The target was a bacterial four-helix bundle protein, and the chain used here may represent a single domain of it. Its binding site brought together residues near the start of the chain and a helical stretch near the end. The binder was a nanobody (VHH) of 124 residues. All structures and binding effects described here were inferred by computation, not observed in experiments.

Target sequence: MNYKELDAWKESMELVQLVYEITQKFPSEEKFGLVSQLRRASVSVPSNIAEGCSRSSNKEYKRFVEIALGSILELETQLIIAAKLKLIHSEHPVFKKIENTIKIMHGLIRFLKKNS

Starting nanobody sequence: EVQLVESGGGVVQPGRSLRLSCAASGFTFMDYYMHWVRQAPGKGLEWIGNIGFLGNTYYNPSLKSLVTISRDDSTNTLYLQMNSLRAEDTAIYYCARGPLPGFHVLSPEGLDSWGKGTLVTVSS

Structure prediction before any mutation:
């Protein structure tokens, strides 16, 4: 299976790019705070989806997709914090991107659960 | 059990438009790329295009100007709008499902589940 053909991976890769663009505008005092945390959480999402594709069972793959889901929820929380601190606008398009990516990941988890 | 049931086929005159439907059941419709494929008499399968969860569509470049794929996730229905029909568009039209949720396939070889098809005949 080529993980690059999964919407879960494609959308999360785009999400990484968007997070880097957003955090580039954050004040320098956040460089080792929210910037570092947001970027790490965002990169973790597609990384775990890709790693799961190397596994031999759907049960193991599901575990990695669930780890990716945890990372995107962490990212969403940190972006909500950033919005409350007025570092980004609360209606920034990144929030819809996250919502859509989460829905795609749940679809994949449902499939892997049914077929494990 | 996955079921895909196409409808809307029939005899139409050249230059006219036709809308095909595919009723889906037995799976979480919104999770999958859904596809249209056709087979003209005596020919192989020709992939028409697909549509994903986000409404993103991909089309066979040779058919892109002639077709529009849409979906209604509230009714589990896939649609194919065909315009300016020609005799060469005579075929059995199939609805098919992608192999996994959110998995993007651009050919018939990777498709998991198929309907029985609906015949479209373009004839004067």
């Amino acid at each position: 299976m080529n993980y690059k053909e999964l919407d879960a991976w494609k959308e999360s890769m785009e999400l990484v790019q968007l997070v880097y663009e957003i955090t580039q505008k954050f004040p320098s005092e956040e460089k080792f705070g929210l910037v570092s945390q947001l970027r790490r959480a965002s990169v973790s999402v597609p990384s775990n989806i890709a790693e799961g594709c190397s596994r031999s069972s759907n049960k193991e793959y599901k575990r990695f997709v669930e780890i990716a889901l945890g990372s995107i929820l962490e990212l969403e929380t940190q972006l909500i914090i950033a919005a409350k601190l007025k570092l980004i606008h609360s209606e920034h398009p990144v929030f819809k991107k996250i919502e859509n990516t989460i829905k795609i990941m749940h679809g994949l988890i449902r499939f892997l659960k049914k077929n494990s | 059990e996955v079921q895909l049931v196409e409808s809307g086929g029939g005899v139409v005159q050249p230059g006219r438009s036709l809308r095909l439907s595919c009723a889906a059941s037995g799976f979480t419709f919104m999770d999958y790329y859904m596809h249209w494929v056709r087979q003209a008499p005596g020919k192989g399968l020709e992939w028409i295009g697909n549509i994903g969860f986000l409404g993103n569509t991909y089309y066979n470049p040779s058919l892109k100007s002639l077709v529009t794929i849409s979906r209604d996730d509230s009714t589990n229905t896939l649609y194919l709008q065909m315009n300016s029909l020609r005799a060469e568009d005579t075929a059995i039209y199939y609805c098919a499902r992608g192999p996994l949720p959110g998995f993007h396939v651009l050919s018939p070889e990777g498709l998991d589940s198929w309907g029985k098809g609906t015949l479209v005949t373009v004839s004067s």

Residues are numbered sequentially along each chain, not by an antibody scheme. At the start, all three of the nanobody's complementarity-determining regions (CDRs) met the target. CDR1 reached target D7, G107 and R110, while CDR2 lay against target E11, N100, K103 and I104. CDR3 spanned target M1, E5, L6, D7, G107 and F111.

## Design 1: Y33F

The CDR1 mutation Y33F was predicted to weaken binding relative to the starting design. Y33 had rested against target D7 and formed a hydrogen bond with it, whereas the phenylalanine variant could not be placed reliably. Phenylalanine lacks only the hydroxyl of tyrosine, which suggested that this group helped to locate the loop. The starting design remained the running best.

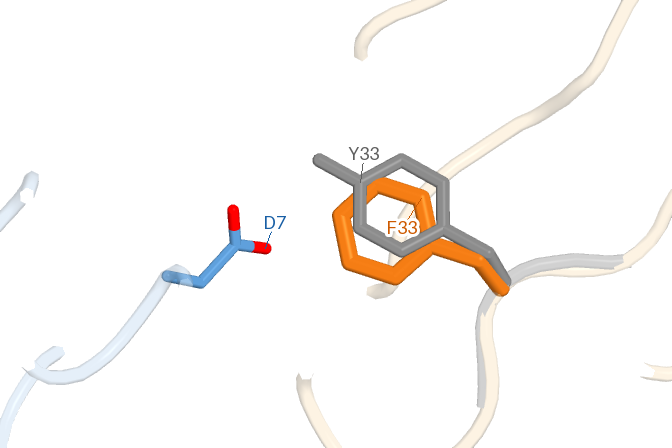
Y33F is overlaid on the earlier design's pose, with the old side chain in gray, the new one in orange and target D7 in blue. Here and below, any dashes link polar atoms that lie close in one sampled model; the description keeps to bonds found in a majority of the models.

## Design 2: F103L

With F103L in CDR3, the modelled interface improved greatly. Leucine lay against target M1, E5 and L6, just as phenylalanine had, so the contacts alone did not explain the gain. A smaller, branched hydrophobic side chain may have fitted this surface more comfortably than a flat ring. This design became the running best.

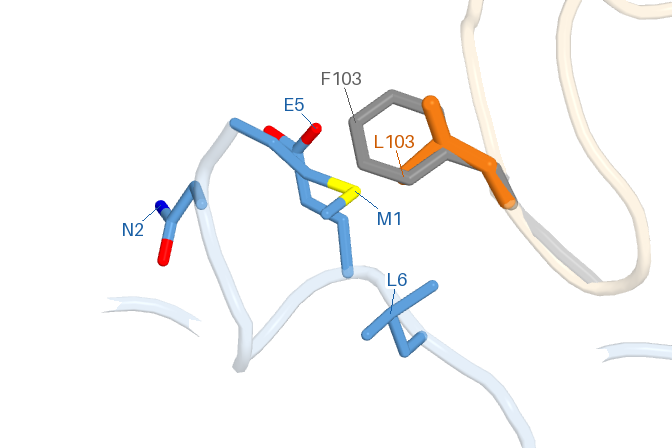
F103L is shown with target M1, N2, E5 and L6.

## Design 3: Y33L

Y33L, made on the design carrying F103L, was far inferior by the score. The hydrogen bond and packing between binder Y33 and target D7 gave way to a complex with no dependable arrangement. Leucine offers neither a ring nor a hydrogen-bond donor, probably making it a poor partner for a carboxylate. Tyrosine was retained.

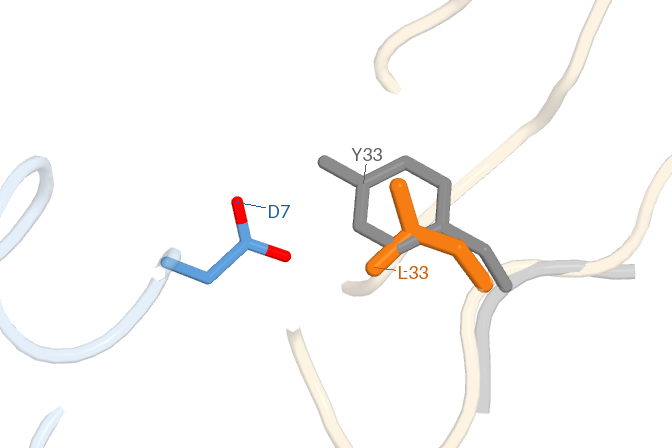
Y33L is shown beside target D7.

## Design 4: L103N

The modelled interface deteriorated sharply with L103N in CDR3. Leucine had covered target M1, E5 and L6, but with asparagine the nanobody's position became uncertain. The two side chains are similar in size, so polarity was the likelier cause: an amide is costly to withdraw from water and place against methionine and leucine. The mutation was dropped.

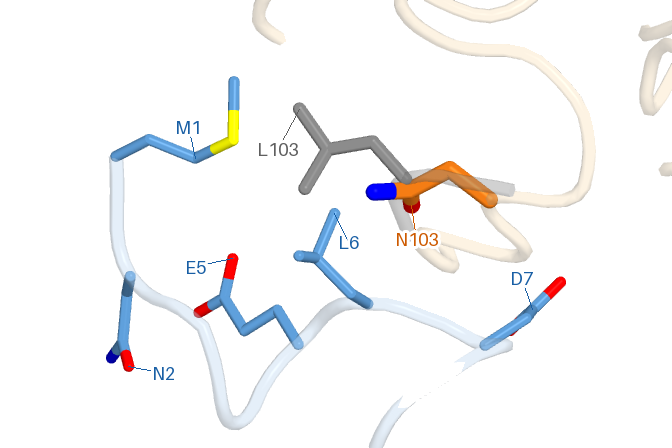
L103N appears among target M1, N2, E5, L6 and D7.

## Design 5: L54P

In CDR2, L54P was predicted to strengthen binding. Leucine had touched target E11, N100 and I104 in the running best, while proline met only N100. Since the contact area appeared to narrow, the benefit may have come from proline restricting the backbone to a suitable loop shape. L54P was carried forward with F103L.

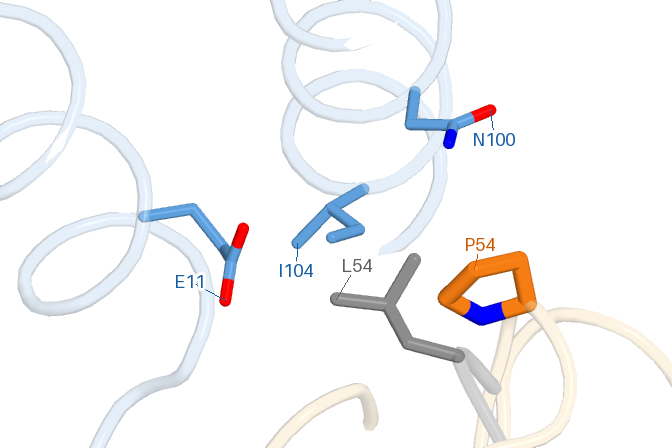
L54P is shown with target E11, N100 and I104.

## Design 6: H104Q

The CDR3 mutation H104Q was superior by the score. In the running best, histidine had only grazed target E5 and K10. Glutamine formed a hydrogen bond to K10 and regained the backbone-to-backbone hydrogen bond with E5 present in the starting design. Its flexible amide could plausibly accept a bond from lysine while letting the main chains align. H104Q joined F103L and L54P in the running best.

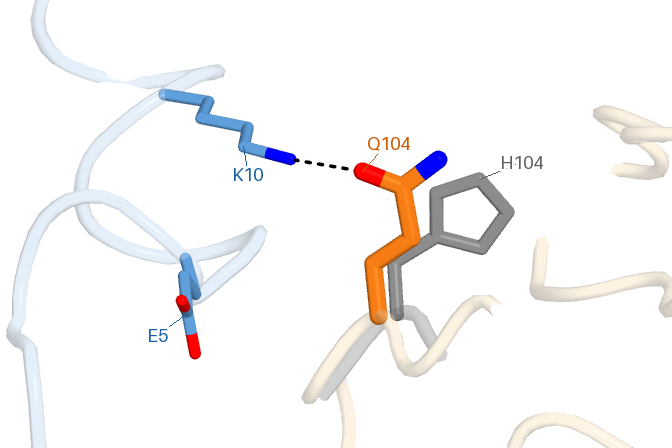
H104Q is shown alongside target E5 and K10.

## Design 7: P99L

P99L in CDR3 was predicted to weaken binding and was not kept. Proline and leucine each made only marginal contact with target F111, so the interface offered no direct explanation. Proline may have mattered mainly by shaping the loop that carried the neighbouring binder residues L100 and P101.

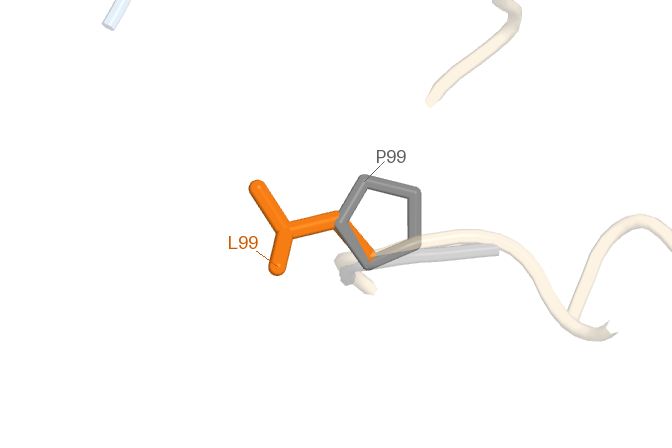
P99L is shown with no target residue near enough to be drawn.

## Design 8: D31Y

After D31Y in CDR1, the modelled interface deteriorated markedly. Aspartate had sat against target G107 and formed a salt bridge with target R110. Tyrosine preserved the G107 contact but, being neutral, could not replace the charge pair. That loss, perhaps compounded by the bulk of the ring, was a likely cause, and aspartate stayed.

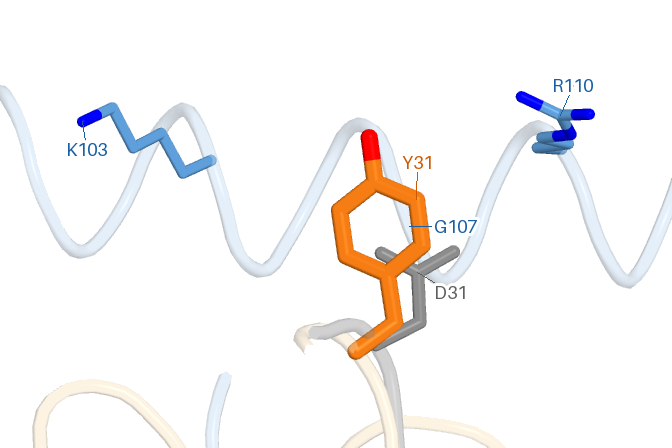
D31Y appears with target K103, G107 and R110.

## Design 9: G102K

G102K in CDR3 was far inferior to the running best by the score. The glycine backbone had been hydrogen-bonded to the backbone of target D7, and the lysine variant yielded no trustworthy binding geometry. So close an approach of main chains probably left little room for a side chain, even one whose charge complemented aspartate. Glycine was retained.

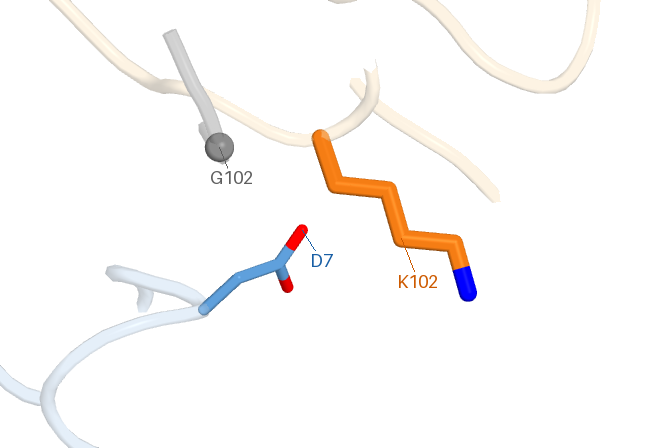
G102K is shown next to target D7.

## Design 10: L100N

The CDR3 mutation L100N was predicted to weaken binding greatly and was discarded. Asparagine still lay against target M1 and F111, as leucine had. The partners were therefore unchanged, but a polar amide now faced nonpolar side chains. It presumably gave up favourable interactions with water without supplying the hydrophobic burial of leucine.

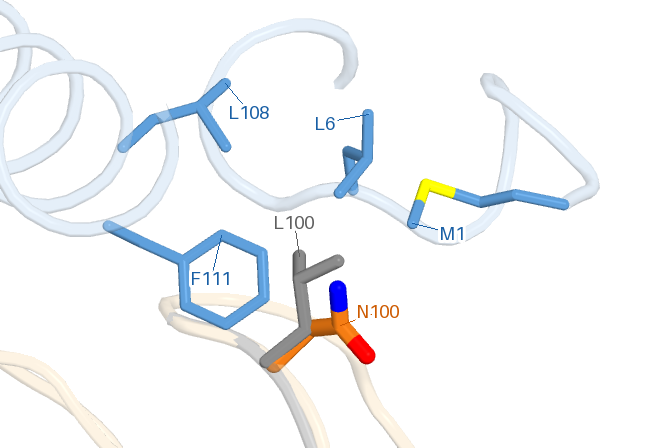
L100N is shown with target M1, L6, L108 and F111.

## Design 11: P99Y

By the score, P99Y in CDR3 was inferior to the running best. Despite its size, tyrosine merely brushed target F111, as proline had, leaving the result unexplained by contacts. An aliphatic and an aromatic replacement had now both fallen short, consistent with a conformational role for the proline, which was kept.

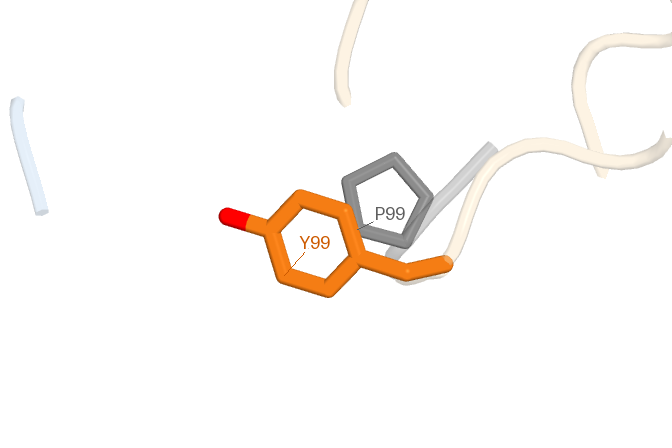
P99Y appears alone because no target residue lies close enough to be drawn.

## Design 12: P54G

The modelled interface deteriorated when P54G was made in CDR2. Proline had leaned on target N100, whereas glycine held no consistent contact with the target. Glycine also allows much more backbone motion. Proline's advantage over both leucine and glycine suggested that this position benefited from a compact, rigid residue rather than from smallness alone. Proline stayed.

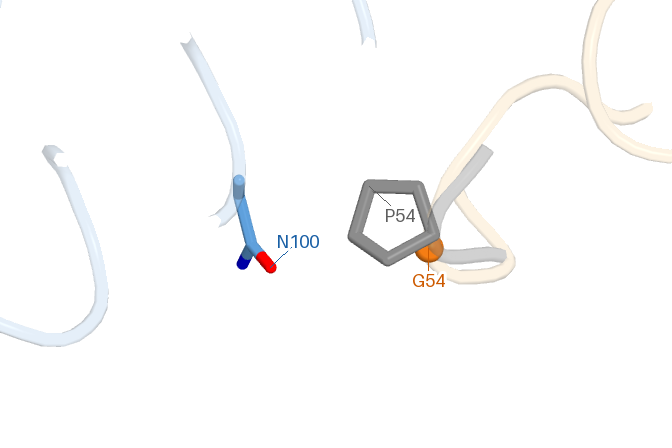
P54G is shown beside target N100.

## Design 13: P101F

P101F in CDR3 was predicted to weaken binding severely. Proline had nestled against target G107 and F111, but the phenylalanine variant had no well-defined placement. A glycine in a helix leaves a shallow surface that a compact residue can approach closely. The aromatic ring may have been too large there, or the loop may have needed proline's constraint. The mutation was rejected.

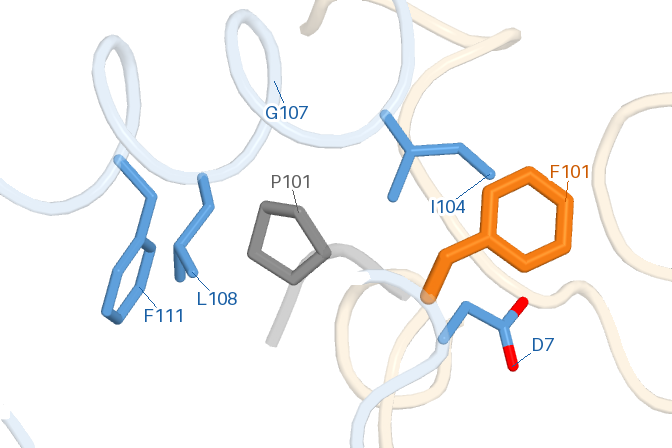
P101F is overlaid on the earlier design's pose, with target D7, I104, G107, L108 and F111.

## Design 14: M30G

The CDR1 mutation M30G was inferior by the score and was set aside. Methionine had made glancing contact with target K103 and R110, and glycine had no persistent partner. Those light contacts may have contributed something, or glycine may have loosened the backbone next to binder D31 and its salt bridge.

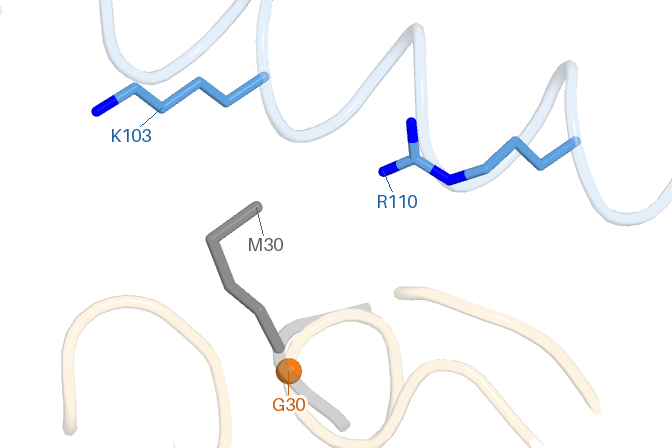
M30G is shown with target K103 and R110.

## Design 15: L100G

With L100G in CDR3, the modelled interface deteriorated greatly. The mutation removed the side chain that had rested on target M1 and F111, and the nanobody could no longer be positioned with confidence. Together with L100N, this implied that the patch needed both to be filled and to be met by nonpolar atoms. Leucine remained.

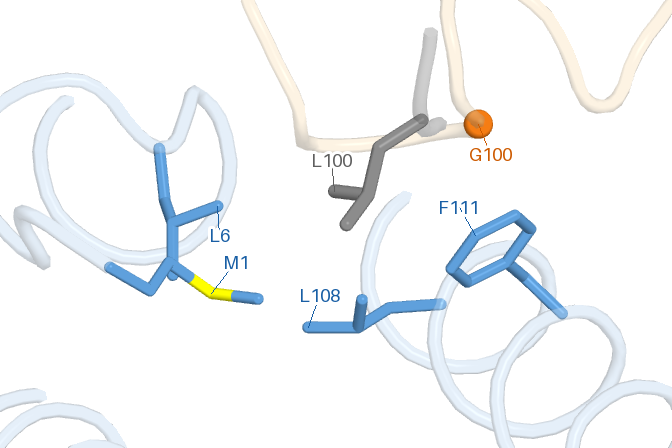
L100G appears among target M1, L6, L108 and F111.

## Design 16: Y33F

Y33F, now made alongside L54P, F103L and H104Q, was predicted to weaken binding greatly. This time phenylalanine could be seen lying against target D7, but without the hydrogen bond that tyrosine had made. Because the packing survived, this comparison pointed more directly to the hydroxyl than design 1 had. The running best was unchanged.

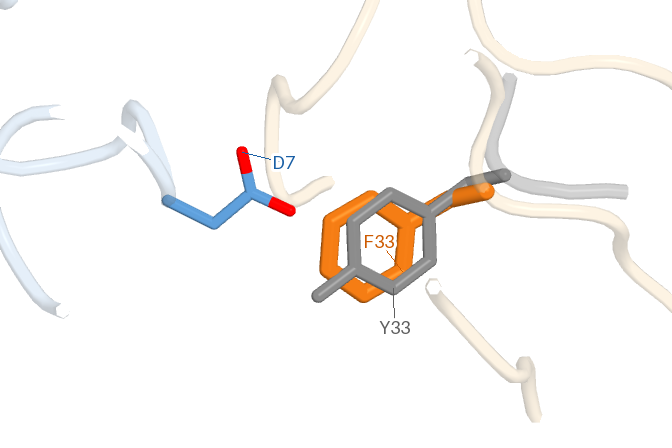
Y33F is shown next to target D7.

## Design 17: D31E

D31E in CDR1 proved far inferior by the score. Glutamate kept both the contact with target G107 and the salt bridge to target R110, so no lost interaction accounted for the result. Its additional methylene group may have forced a strained geometry in a tight space. Negative charge alone was apparently insufficient, and aspartate was retained.

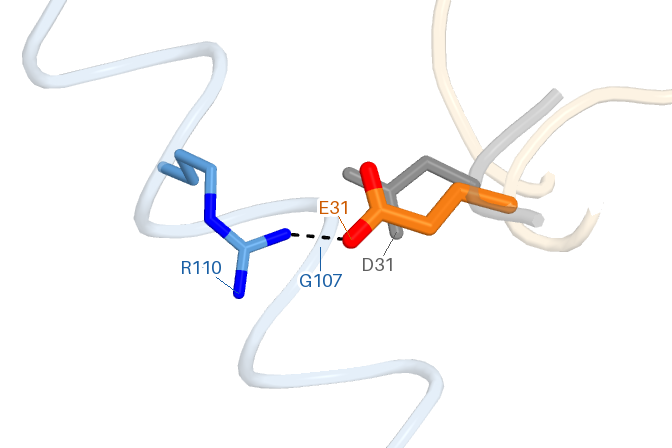
D31E is shown with target G107 and R110.

## Design 18: Y33D

The modelled interface deteriorated sharply with Y33D in CDR1. Where tyrosine had touched and hydrogen-bonded to target D7, the aspartate variant gave no reliable bound arrangement. A short acidic side chain probably lacked the necessary reach and may also have repelled D7. Tyrosine stayed, being the only residue tried here that combined a ring with a hydroxyl.

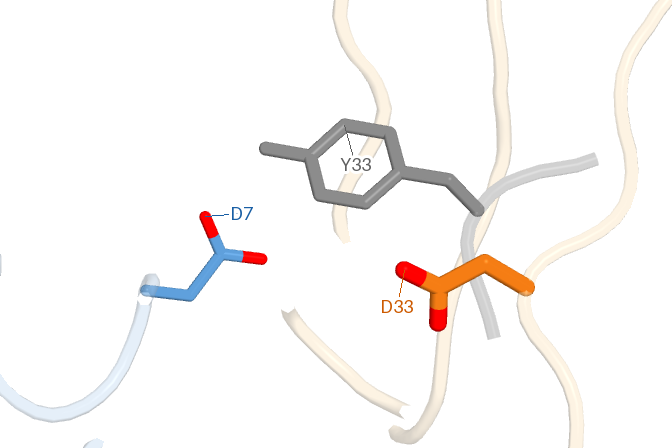
Y33D appears beside target D7.

## Design 19: F53T

In CDR2, F53T was predicted to weaken binding substantially and was not adopted. Phenylalanine had stretched across target N100, K103 and I104, whereas threonine maintained no lasting contact. The broad ring could cover isoleucine and the aliphatic part of lysine on neighbouring helical turns, a surface that the short, polar threonine probably could not reach.

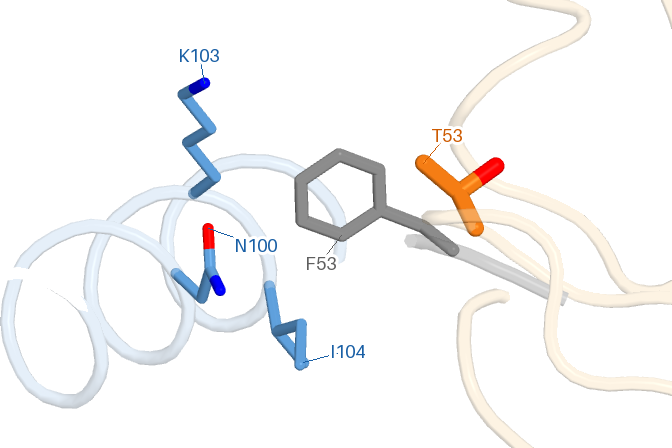
F53T is shown with target N100, K103 and I104.

## The overall best design

Design 6, carrying L54P, F103L and H104Q, was the overall best. It was far superior to the starting design by the score, and its interface was predicted with confidence.

Final nanobody sequence: EVQLVESGGGVVQPGRSLRLSCAASGFTFMDYYMHWVRQAPGKGLEWIGNIGFPGNTYYNPSLKSLVTISRDDSTNTLYLQMNSLRAEDTAIYYCARGPLPGLQVLSPEGLDSWGKGTLVTVSS

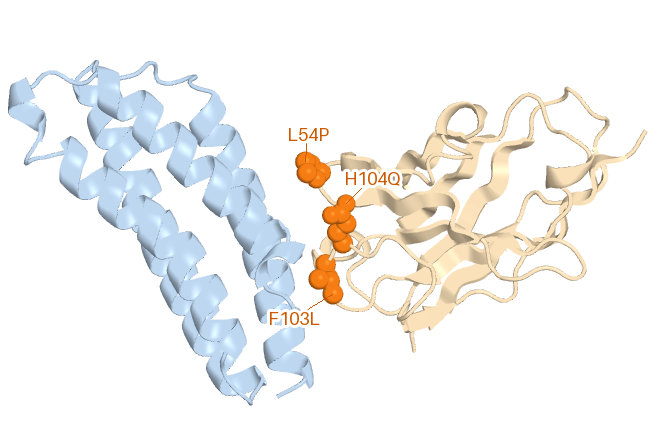
The whole final complex is shown with the target in pale blue, the binder in pale orange and the side chains that differ from the start as orange spheres.

## What the target wanted from a binder

The predictions favoured nonpolar side chains of suitable size at the main packing positions. Binder L100 met target M1 and F111, binder P101 met target G107 and F111, and binder F53 covered target N100, K103 and I104. At binder position 103, which lay against target E5 and L6 in the final model, leucine was preferred to both an aromatic ring and an amide.

The favoured polar interactions were specific. Target D7 was best served by a tyrosine at binder position 33 and the backbone of a glycine at 102. Target R110 paired best with aspartate at binder position 31, while glutamine at binder position 104 engaged target K10 and the backbone of E5. Prolines at binder positions 54 and 99 and methionine at 30 were also preferred, possibly for their effect on loop shape.

The predictions argued against removing the hydroxyl of binder Y33, lengthening or neutralizing D31, adding bulk at 101 or 102, and putting small or polar residues at 53, 100 or 103. Even a conservative mutation that preserved every contact could carry a large predicted cost.